A proline lying within a helix marks this site on AtsE, a protein from Novosphingobium. Its ring offers a small nonpolar surface, and the surrounding helices carry histidines and charged residues. A minibinder of 66 residues was altered here one design at a time, each made from the running best and compared with it. All structures and effects below were computed rather than measured, and real binding may differ.

Target sequence: MLLAHGLVVVVLDSHDWRLLRNAGNEAVPVLAPVETPALAEAHHASGTSGQRHADADHAAAVAAWMNRQVAEHKVEHFALIAPPRVLGEVRPHLTPAVERALVKELGKDLIGRHESEILETLRESED

Starting binder sequence: DNLVGVDVEALSDEEVEYYHKRYARRYYELKASGRADEITADFLDALDRLFDEYIRRWYGPDYDNQ

The two are predicted to dock like this:
Amino acid sequence: MLLAHGLVVVVLDSHDWRLLRNAGNEAVPVLAPVETPALAEAHHASGTSGQRHADADHAAAVAAWMNRQVAEHKVEHFALIAPPRVLGEVRPHLTPAVERALVKELGKDLIGRHESEILETLRESED
Amino acid sequence: DNLVGVDVEALSDEEVEYYHKRYARRYYELKASGRADEITADFLDALDRLFDEYIRRWYGPDYDNQ
Repeated sequence: MLLAHGLVVVVLDSHDWRLLRNAGNEAVPVLAPVETPALAEAHHASGTSGQRHADADHAAAVAAWMNRQVAEHKVEHFALIAPPRVLGEVRPHLTPAVERALVKELGKDLIGRHESEILETLRESED
Repeated sequence: DNLVGVDVEALSDEEVEYYHKRYARRYYELKASGRADEITADFLDALDRLFDEYIRRWYGPDYDNQ
């Protein structure tokens, strides 16, 4: 795919997340890391049985952050990269506005990869 | 909204997406509101079956084996 300038790339797994932004353009893309904000999500679920499902809580918190970025007009376009089951945990919580802003979903575990490897993977992926 | 005993493989793509979204949101809402004790085994079984079917259809069979 081609990466527009300012595309925000959200990469996560069950426990962690990273943010990258294309600081370049479509001809010469450059993924630069962006500092992740602290998620207000609690592994302290209010209920007694929530500890087994901390992965779902993390995914929902990332989704809530994405929803706010679009609602506040801070991000126009997202790419979302996570293992398929984590994508399945994020997707239900996305607003329609974020779904329209989401230009790519990639079901891969790339959280530990270098920015250049993530960039190459996105460039080789279909639109 | 009660899918106990329902064959999720018989649902349309639209129905799988719709019910998975509703079950996932309800699950999160109960946990976030301190009502996790209201989550039944039947509800979790339905959510798990919907989730697995959603993944199979949207991400292909190979994603479940990774």

At the start, the binder's first helix surrounded that proline, Pro92, with His20, Lys21, Ala24 and Arg25, then continued toward the target's His53 and Asp57. Its second helix lay along the target's Pro84 to Glu89, and a following loop reached the strand holding the target's Gly107.

## Design 1: A24D and Y27P

A24D and Y27P, both in the first helix, were together predicted to diminish binding sharply. Binder Ala24 had rested against target Pro92, and binder Tyr27 against target His53, but the variant could not be placed reliably. A charge beside a nonpolar ring and a proline within the binder's helix were both plausible causes.

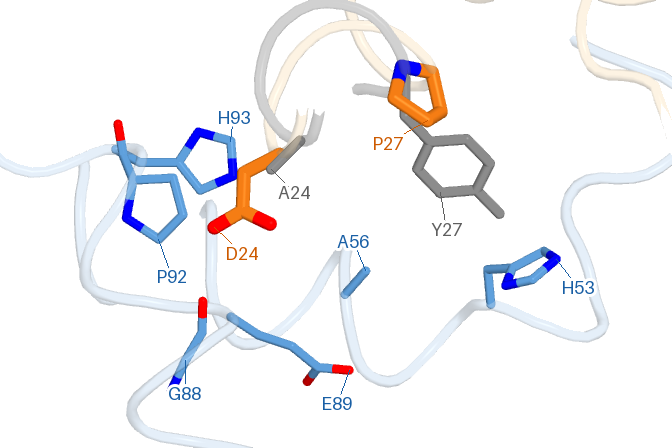
A24D and Y27P overlaid on the earlier pose near target His53 and Pro92, with old side chains gray, new ones orange and target residues blue. These views use one predicted model apiece and draw its polar contacts as dashes; the text counts only contacts that most of the models share.

## Design 2: D52G

D52G, in the second helix, was expected to reduce affinity greatly. Binder Asp52 had formed a salt bridge with target Arg85, and without it no dependable complex emerged. Glycine both removes the charge and makes a helix more flexible, so either effect could have contributed.

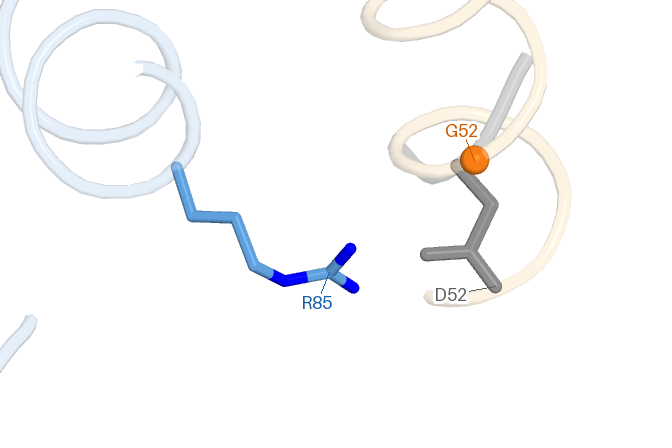
D52G overlaid on the earlier pose beside target Arg85.

## Design 3: Y28L and K31N

The first-helix pair Y28L and K31N was predicted to diminish binding. Binder Leu28 still met the target's Ala60 and His93, as the tyrosine had. The short, neutral Asn31, however, only grazed target Asp57 and its surroundings, where lysine had made a salt bridge. That loss may have mattered, as may the smaller side chain at position 28.

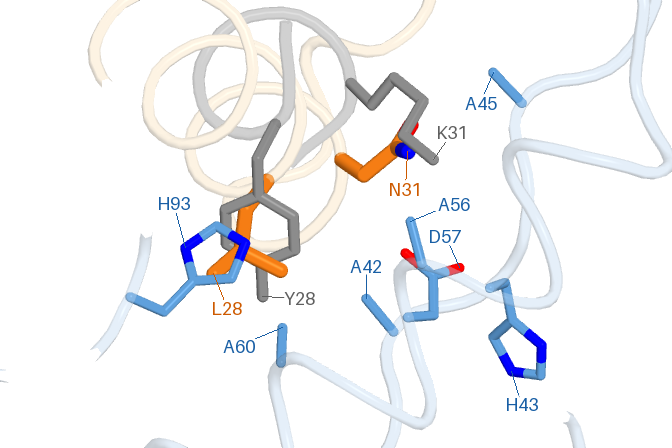
Y28L and K31N near target His43, Asp57, Ala60 and His93.

## Design 4: Y28P and D52Q

With Y28P and D52Q, expected affinity fell steeply. No reliable placement was found for a binder lacking both the tyrosine against target Ala60 and His93 and the aspartate paired with target Arg85. Proline probably strained the first helix, while glutamine could offer arginine no opposing charge.

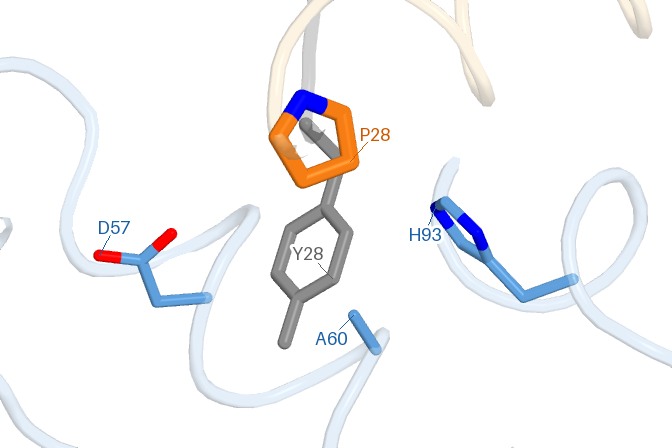
Y28P overlaid on the earlier pose near target Asp57, Ala60 and His93.

## Design 5: S33A and I55D

Combining S33A with I55D was predicted to diminish binding severely. Binder Ser33 had made no lasting contact, whereas Ile55, in the second helix, had leaned on target Pro84. The variant's position was uncertain. Putting a carboxylate against a nonpolar ring seemed the likelier cause, although neither substitution was tested alone.

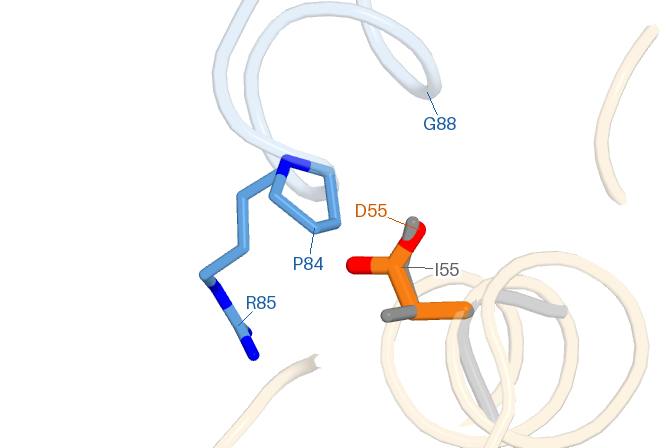
I55D overlaid on the earlier pose near target Pro84, Arg85 and Gly88.

## Design 6: K31Y

K31Y left predicted binding essentially unchanged. Binder residue 31 gave up its salt bridge to target Asp57 and instead laid its ring against that residue and His53. Binder His20 also gained contact with target Gly88, and binder Tyr27 with target Arg52. The added packing apparently offset the lost charge pair. The starting design remained the running best.

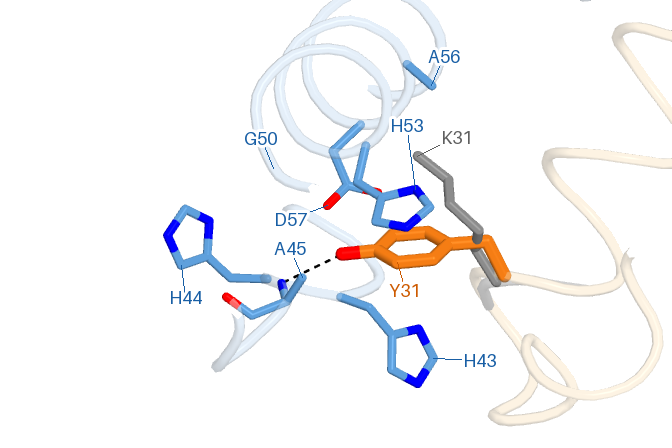
K31Y near target His43, His53 and Asp57.

## Design 7: Y28L and D64S

Y28L, this time with D64S, was expected to reduce affinity drastically. Binder Tyr28 had covered target Ala60 and His93, while Asp64, in the loop, had no consistent partner. The variant yielded no trustworthy complex. Since leucine had preserved those contacts in design 3, the old contacts did not explain so large a drop.

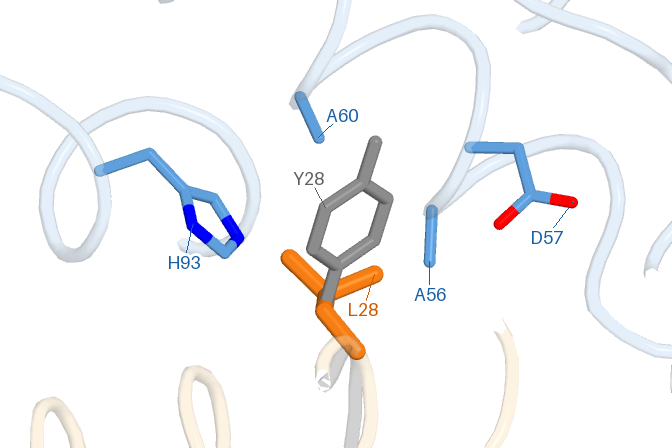
Y28L overlaid on the earlier pose near target Ala60 and His93.

## Design 8: L47Y

L47Y, in the second helix, was predicted to boost binding. The binder's leucine had made no sustained contact, but the longer tyrosine reached target His53, whose flat ring suits an aromatic neighbor. Binder His20 also gained a hydrogen bond to the backbone of target Gly88, and binder Tyr27 met target Ala56. The new ring seemed to extend the interface, and this design became the running best.

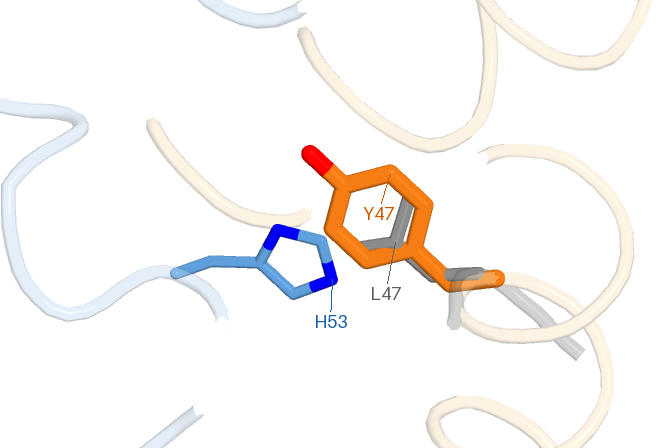
L47Y beside target His53.

## Design 9: A24T

A24T was expected to reduce affinity. Binder Thr24 touched target Pro92 just as alanine had, but at the far end of the interface binder Tyr63 lost contact with target Gly107. Threonine is branched and less suited to a helix, and its extra bulk may have shifted the binder on the proline.

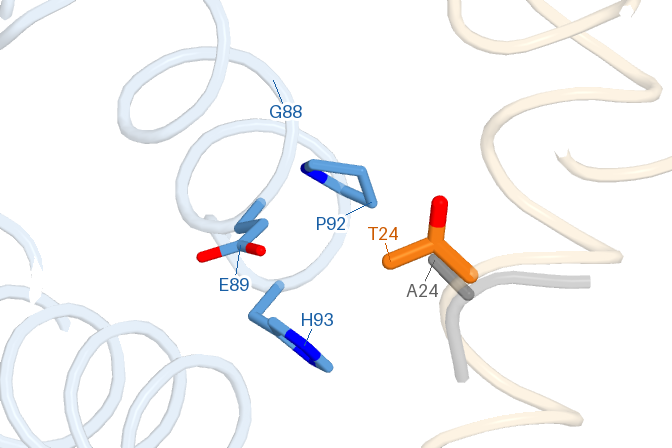
A24T near target Gly88, Glu89, Pro92 and His93.

## Design 10: F51L and I55V

Two second-helix substitutions, F51L and I55V, were together expected to enhance affinity. Binder Leu51 kept phenylalanine's contacts with target Arg85, Gly88 and Glu89 but no longer touched His53, and binder Val55 stayed against target Pro84. Binder Tyr47 gained a hydrogen bond to target Glu89, while binder Tyr28 lost contact with target Asp57. The smaller nonpolar residues may have let the helix settle more comfortably. Both were carried into the new running best.

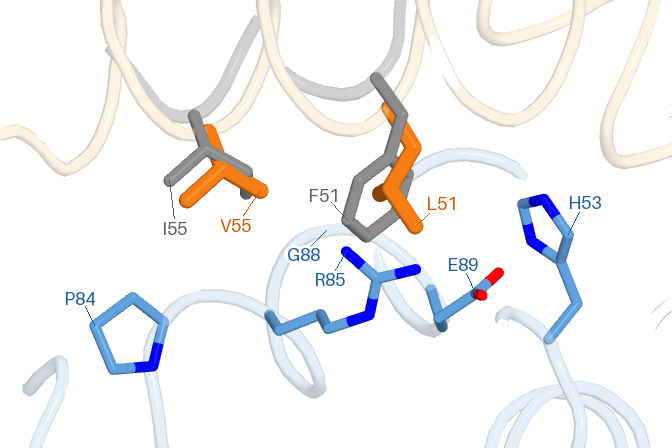
F51L and I55V near target His53, Pro84, Arg85, Gly88 and Glu89.

## Design 11: A24L and Y63P

A24L with Y63P was predicted to diminish binding markedly. Binder Leu24 spread from target Pro92 onto Glu89 and His93, while binder Pro63 lost the tyrosine's contact with target Leu106 and its hydrogen bond to the Glu105 backbone. Several binder residues gained contacts with target His53, but binder Arg25 lost its hydrogen bond to Pro92, and binder Tyr59 its packing against Pro84 and Glu105. The binder appeared to have shifted, perhaps through crowding at position 24, release of the loop, or both.

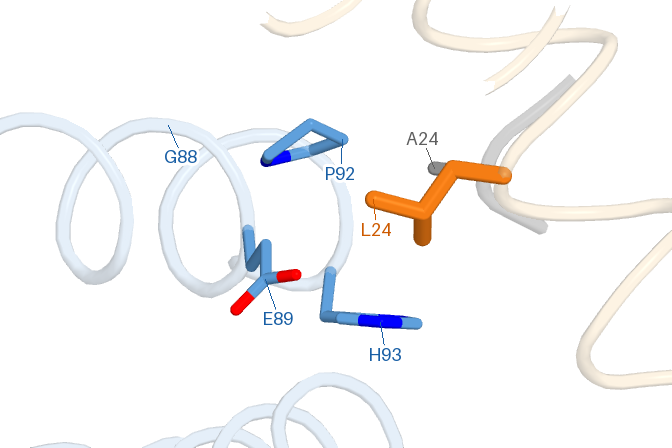
A24L near target Gly88, Glu89, Pro92 and His93.

## Design 12: Y47A and L51F

Y47A and L51F brought a large drop in expected affinity. Binder Ala47 merely brushed target Arg52, having lost the ring contact with His53 and the hydrogen bond to Glu89. The restored Phe51 kept leucine's partners and added target Arg52. A new salt bridge between binder Lys21 and target Glu99 did not compensate, suggesting that the lost tyrosine, the returning bulk or both outweighed it.

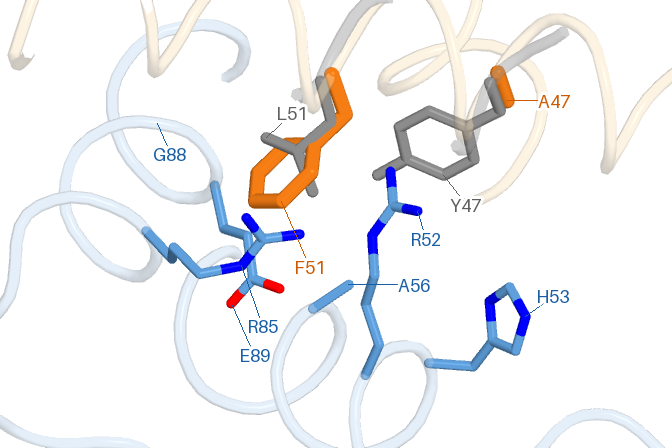
Y47A and L51F near target Arg52, His53, Arg85 and Glu89.

## Design 13: Y27W

Y27W, in the first helix, was predicted to diminish binding. The tryptophan retained contact with target His53 and Ala56 and added Asp57, and binder Leu44 also reached His53. Yet binder Tyr47 lost its hydrogen bond to target Glu89. The larger ring may have disturbed the neighboring side chains more than its added surface helped.

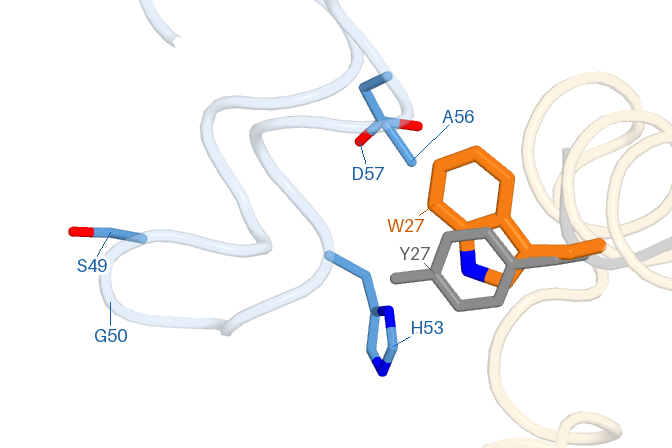
Y27W near target His53, Ala56 and Asp57.

## Design 14: A24F and Y63N

Pairing A24F with Y63N was expected to reduce affinity greatly. Binder Ala24 had sat against target Pro92, and binder Tyr63 had engaged target Glu105 and Leu106, but the variant had no well-defined position. As in design 11, added bulk at the proline came with loss of the loop's aromatic ring, so their effects could not be separated.

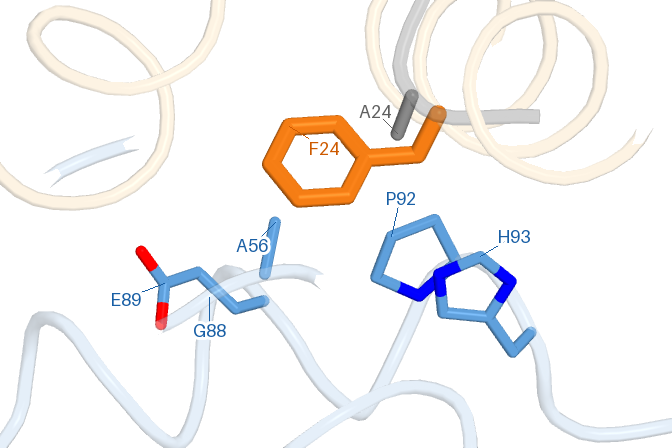
A24F near target Gly88, Glu89, Pro92 and His93.

## Design 15: L44M

Predicted binding was diminished by L44M, in the second helix. Binder Leu44 had touched Ser49 in a target loop, whereas methionine touched target His53 instead. Confining the more flexible side chain may have carried a cost, but this exchange of contacts gave no clear explanation.

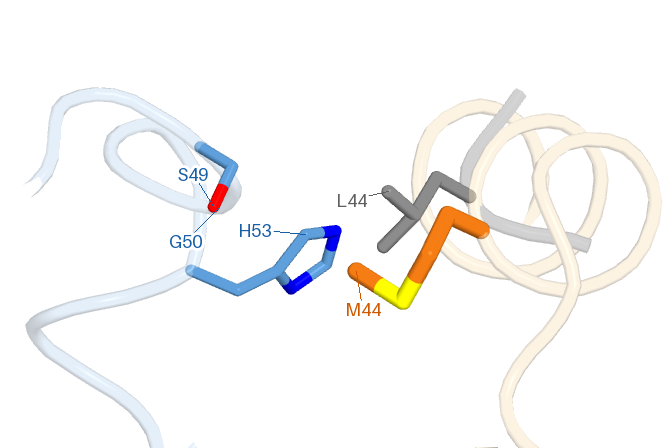
L44M near target Ser49, Gly50 and His53.

## Design 16: H20Y and D64N

H20Y and D64N were together expected to reduce affinity. Binder Tyr20 kept histidine's hydrogen bond to the target's Gly88 backbone and its contact with Pro92, and now also lay against Gly88. Binder Asn64 made a backbone hydrogen bond to target Lys108, which aspartate had only skimmed. These gains were possibly outweighed elsewhere: binder Tyr47 lost its hydrogen bond to target Glu89, and binder Tyr59 its packing against target Glu105.

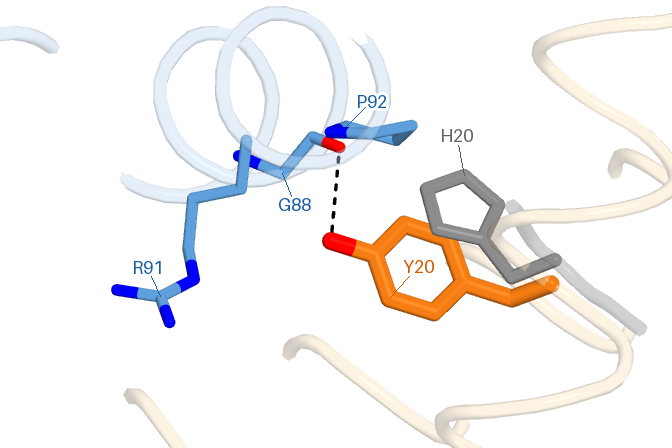
H20Y near target Gly88, Arg91 and Pro92.

## Design 17: A32W and Y47A

The combination of A32W and Y47A was predicted to diminish binding. Binder residue 32, previously without a regular partner, now reached target Glu41, Ala42 and Ala45. Binder Ala47, however, retained neither of tyrosine's interactions with target His53 and Glu89. New surface at the rim apparently could not replace that tyrosine.

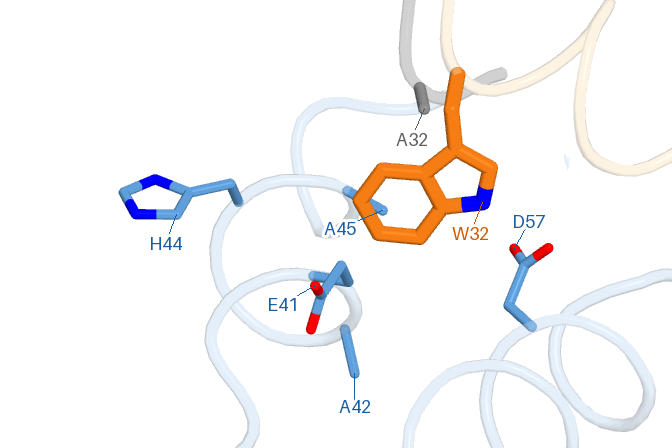
A32W near target Glu41, Ala42 and Ala45.

## Design 18: A24F and K31R

When A24F was joined by K31R, expected affinity declined sharply. Binder Phe24 touched target Glu89 as well as Pro92. Binder Arg31 preserved the salt bridge to target Asp57, though its packing moved to His53, and binder Tyr47 lost both His53 and Glu89. Because every replacement of Ala24 had accompanied a setback, crowding there seemed the likelier cause.

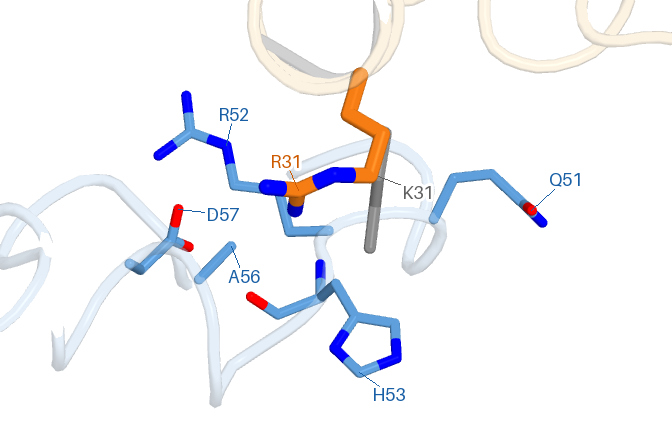
K31R near target His53 and Asp57, with the old binder overlaid on the new pose.

## Design 19: H20F and W58R

H20F and W58R were together predicted to boost binding. Binder Phe20 gave up the backbone hydrogen bond and lay against target Gly88 and Pro92, surfaces suited to a nonpolar ring. In the second helix, Arg58 replaced a tryptophan that had no lasting contact and formed a salt bridge with target Glu105. Binder Lys21 paired with target Glu99, and binder Arg25 added packing against Pro92. These gains apparently outweighed the approach of both Lys21 and Arg58 to the like-charged target Arg91. Both substitutions were kept, with neither tested alone.

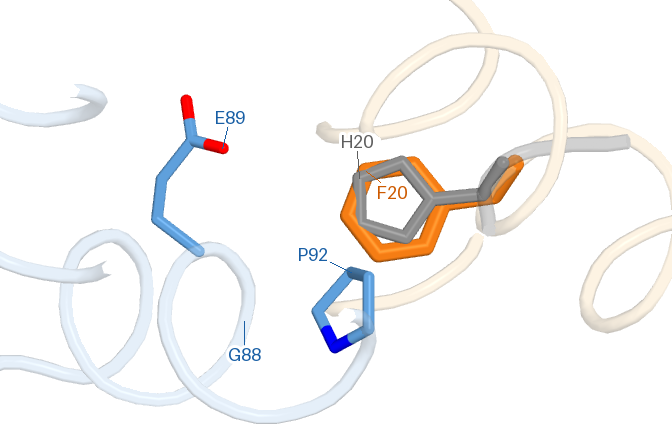
H20F near target Gly88, Glu89 and Pro92.

## The resulting binder

Design 19 was the best overall, carrying H20F, L47Y, F51L, I55V and W58R. Its modelled interface was confident, and it was expected to enhance affinity greatly over the start.

Final binder sequence: DNLVGVDVEALSDEEVEYYFKRYARRYYELKASGRADEITADFLDAYDRLLDEYVRRRYGPDYDNQ

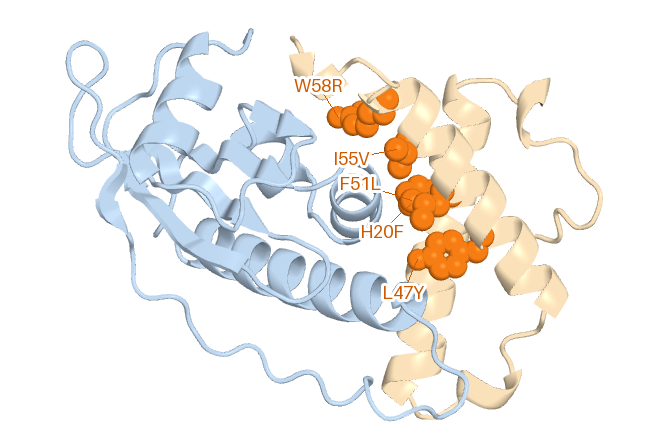
The whole final complex, with the target pale blue, the binder pale orange and side chains that differ from the start as orange spheres.

## What the target wanted

Around target Pro92, the predictions favored a small alanine at binder position 24, flanked by Phe20, Lys21 and Arg25. Along target Pro84 to Glu89, they favored modest nonpolar side chains at binder positions 51 and 55. Tyrosine at binder position 47 was the only gain traced to a single substitution; it first reached target His53 and ended hydrogen-bonded to Glu89. Binder tyrosines 27, 28, 59 and 63 covered the margins, from target His53 and His93 to the strand at Glu105.

The favored design also matched charges, pairing binder Asp48 and Asp52 with target Arg85, Lys21 with target Glu99, and Arg58 with target Glu105. Opposite target Asp57, lysine and tyrosine served about equally at binder position 31.

The predictions argued against enlarging binder Ala24, removing Asp52 or Tyr47, and placing tryptophan at 27 or methionine at 44. On the weaker evidence of paired substitutions, they also disfavored prolines in the first helix, an acidic residue against target Pro84, and loss of the binder's Tyr28 or Tyr63.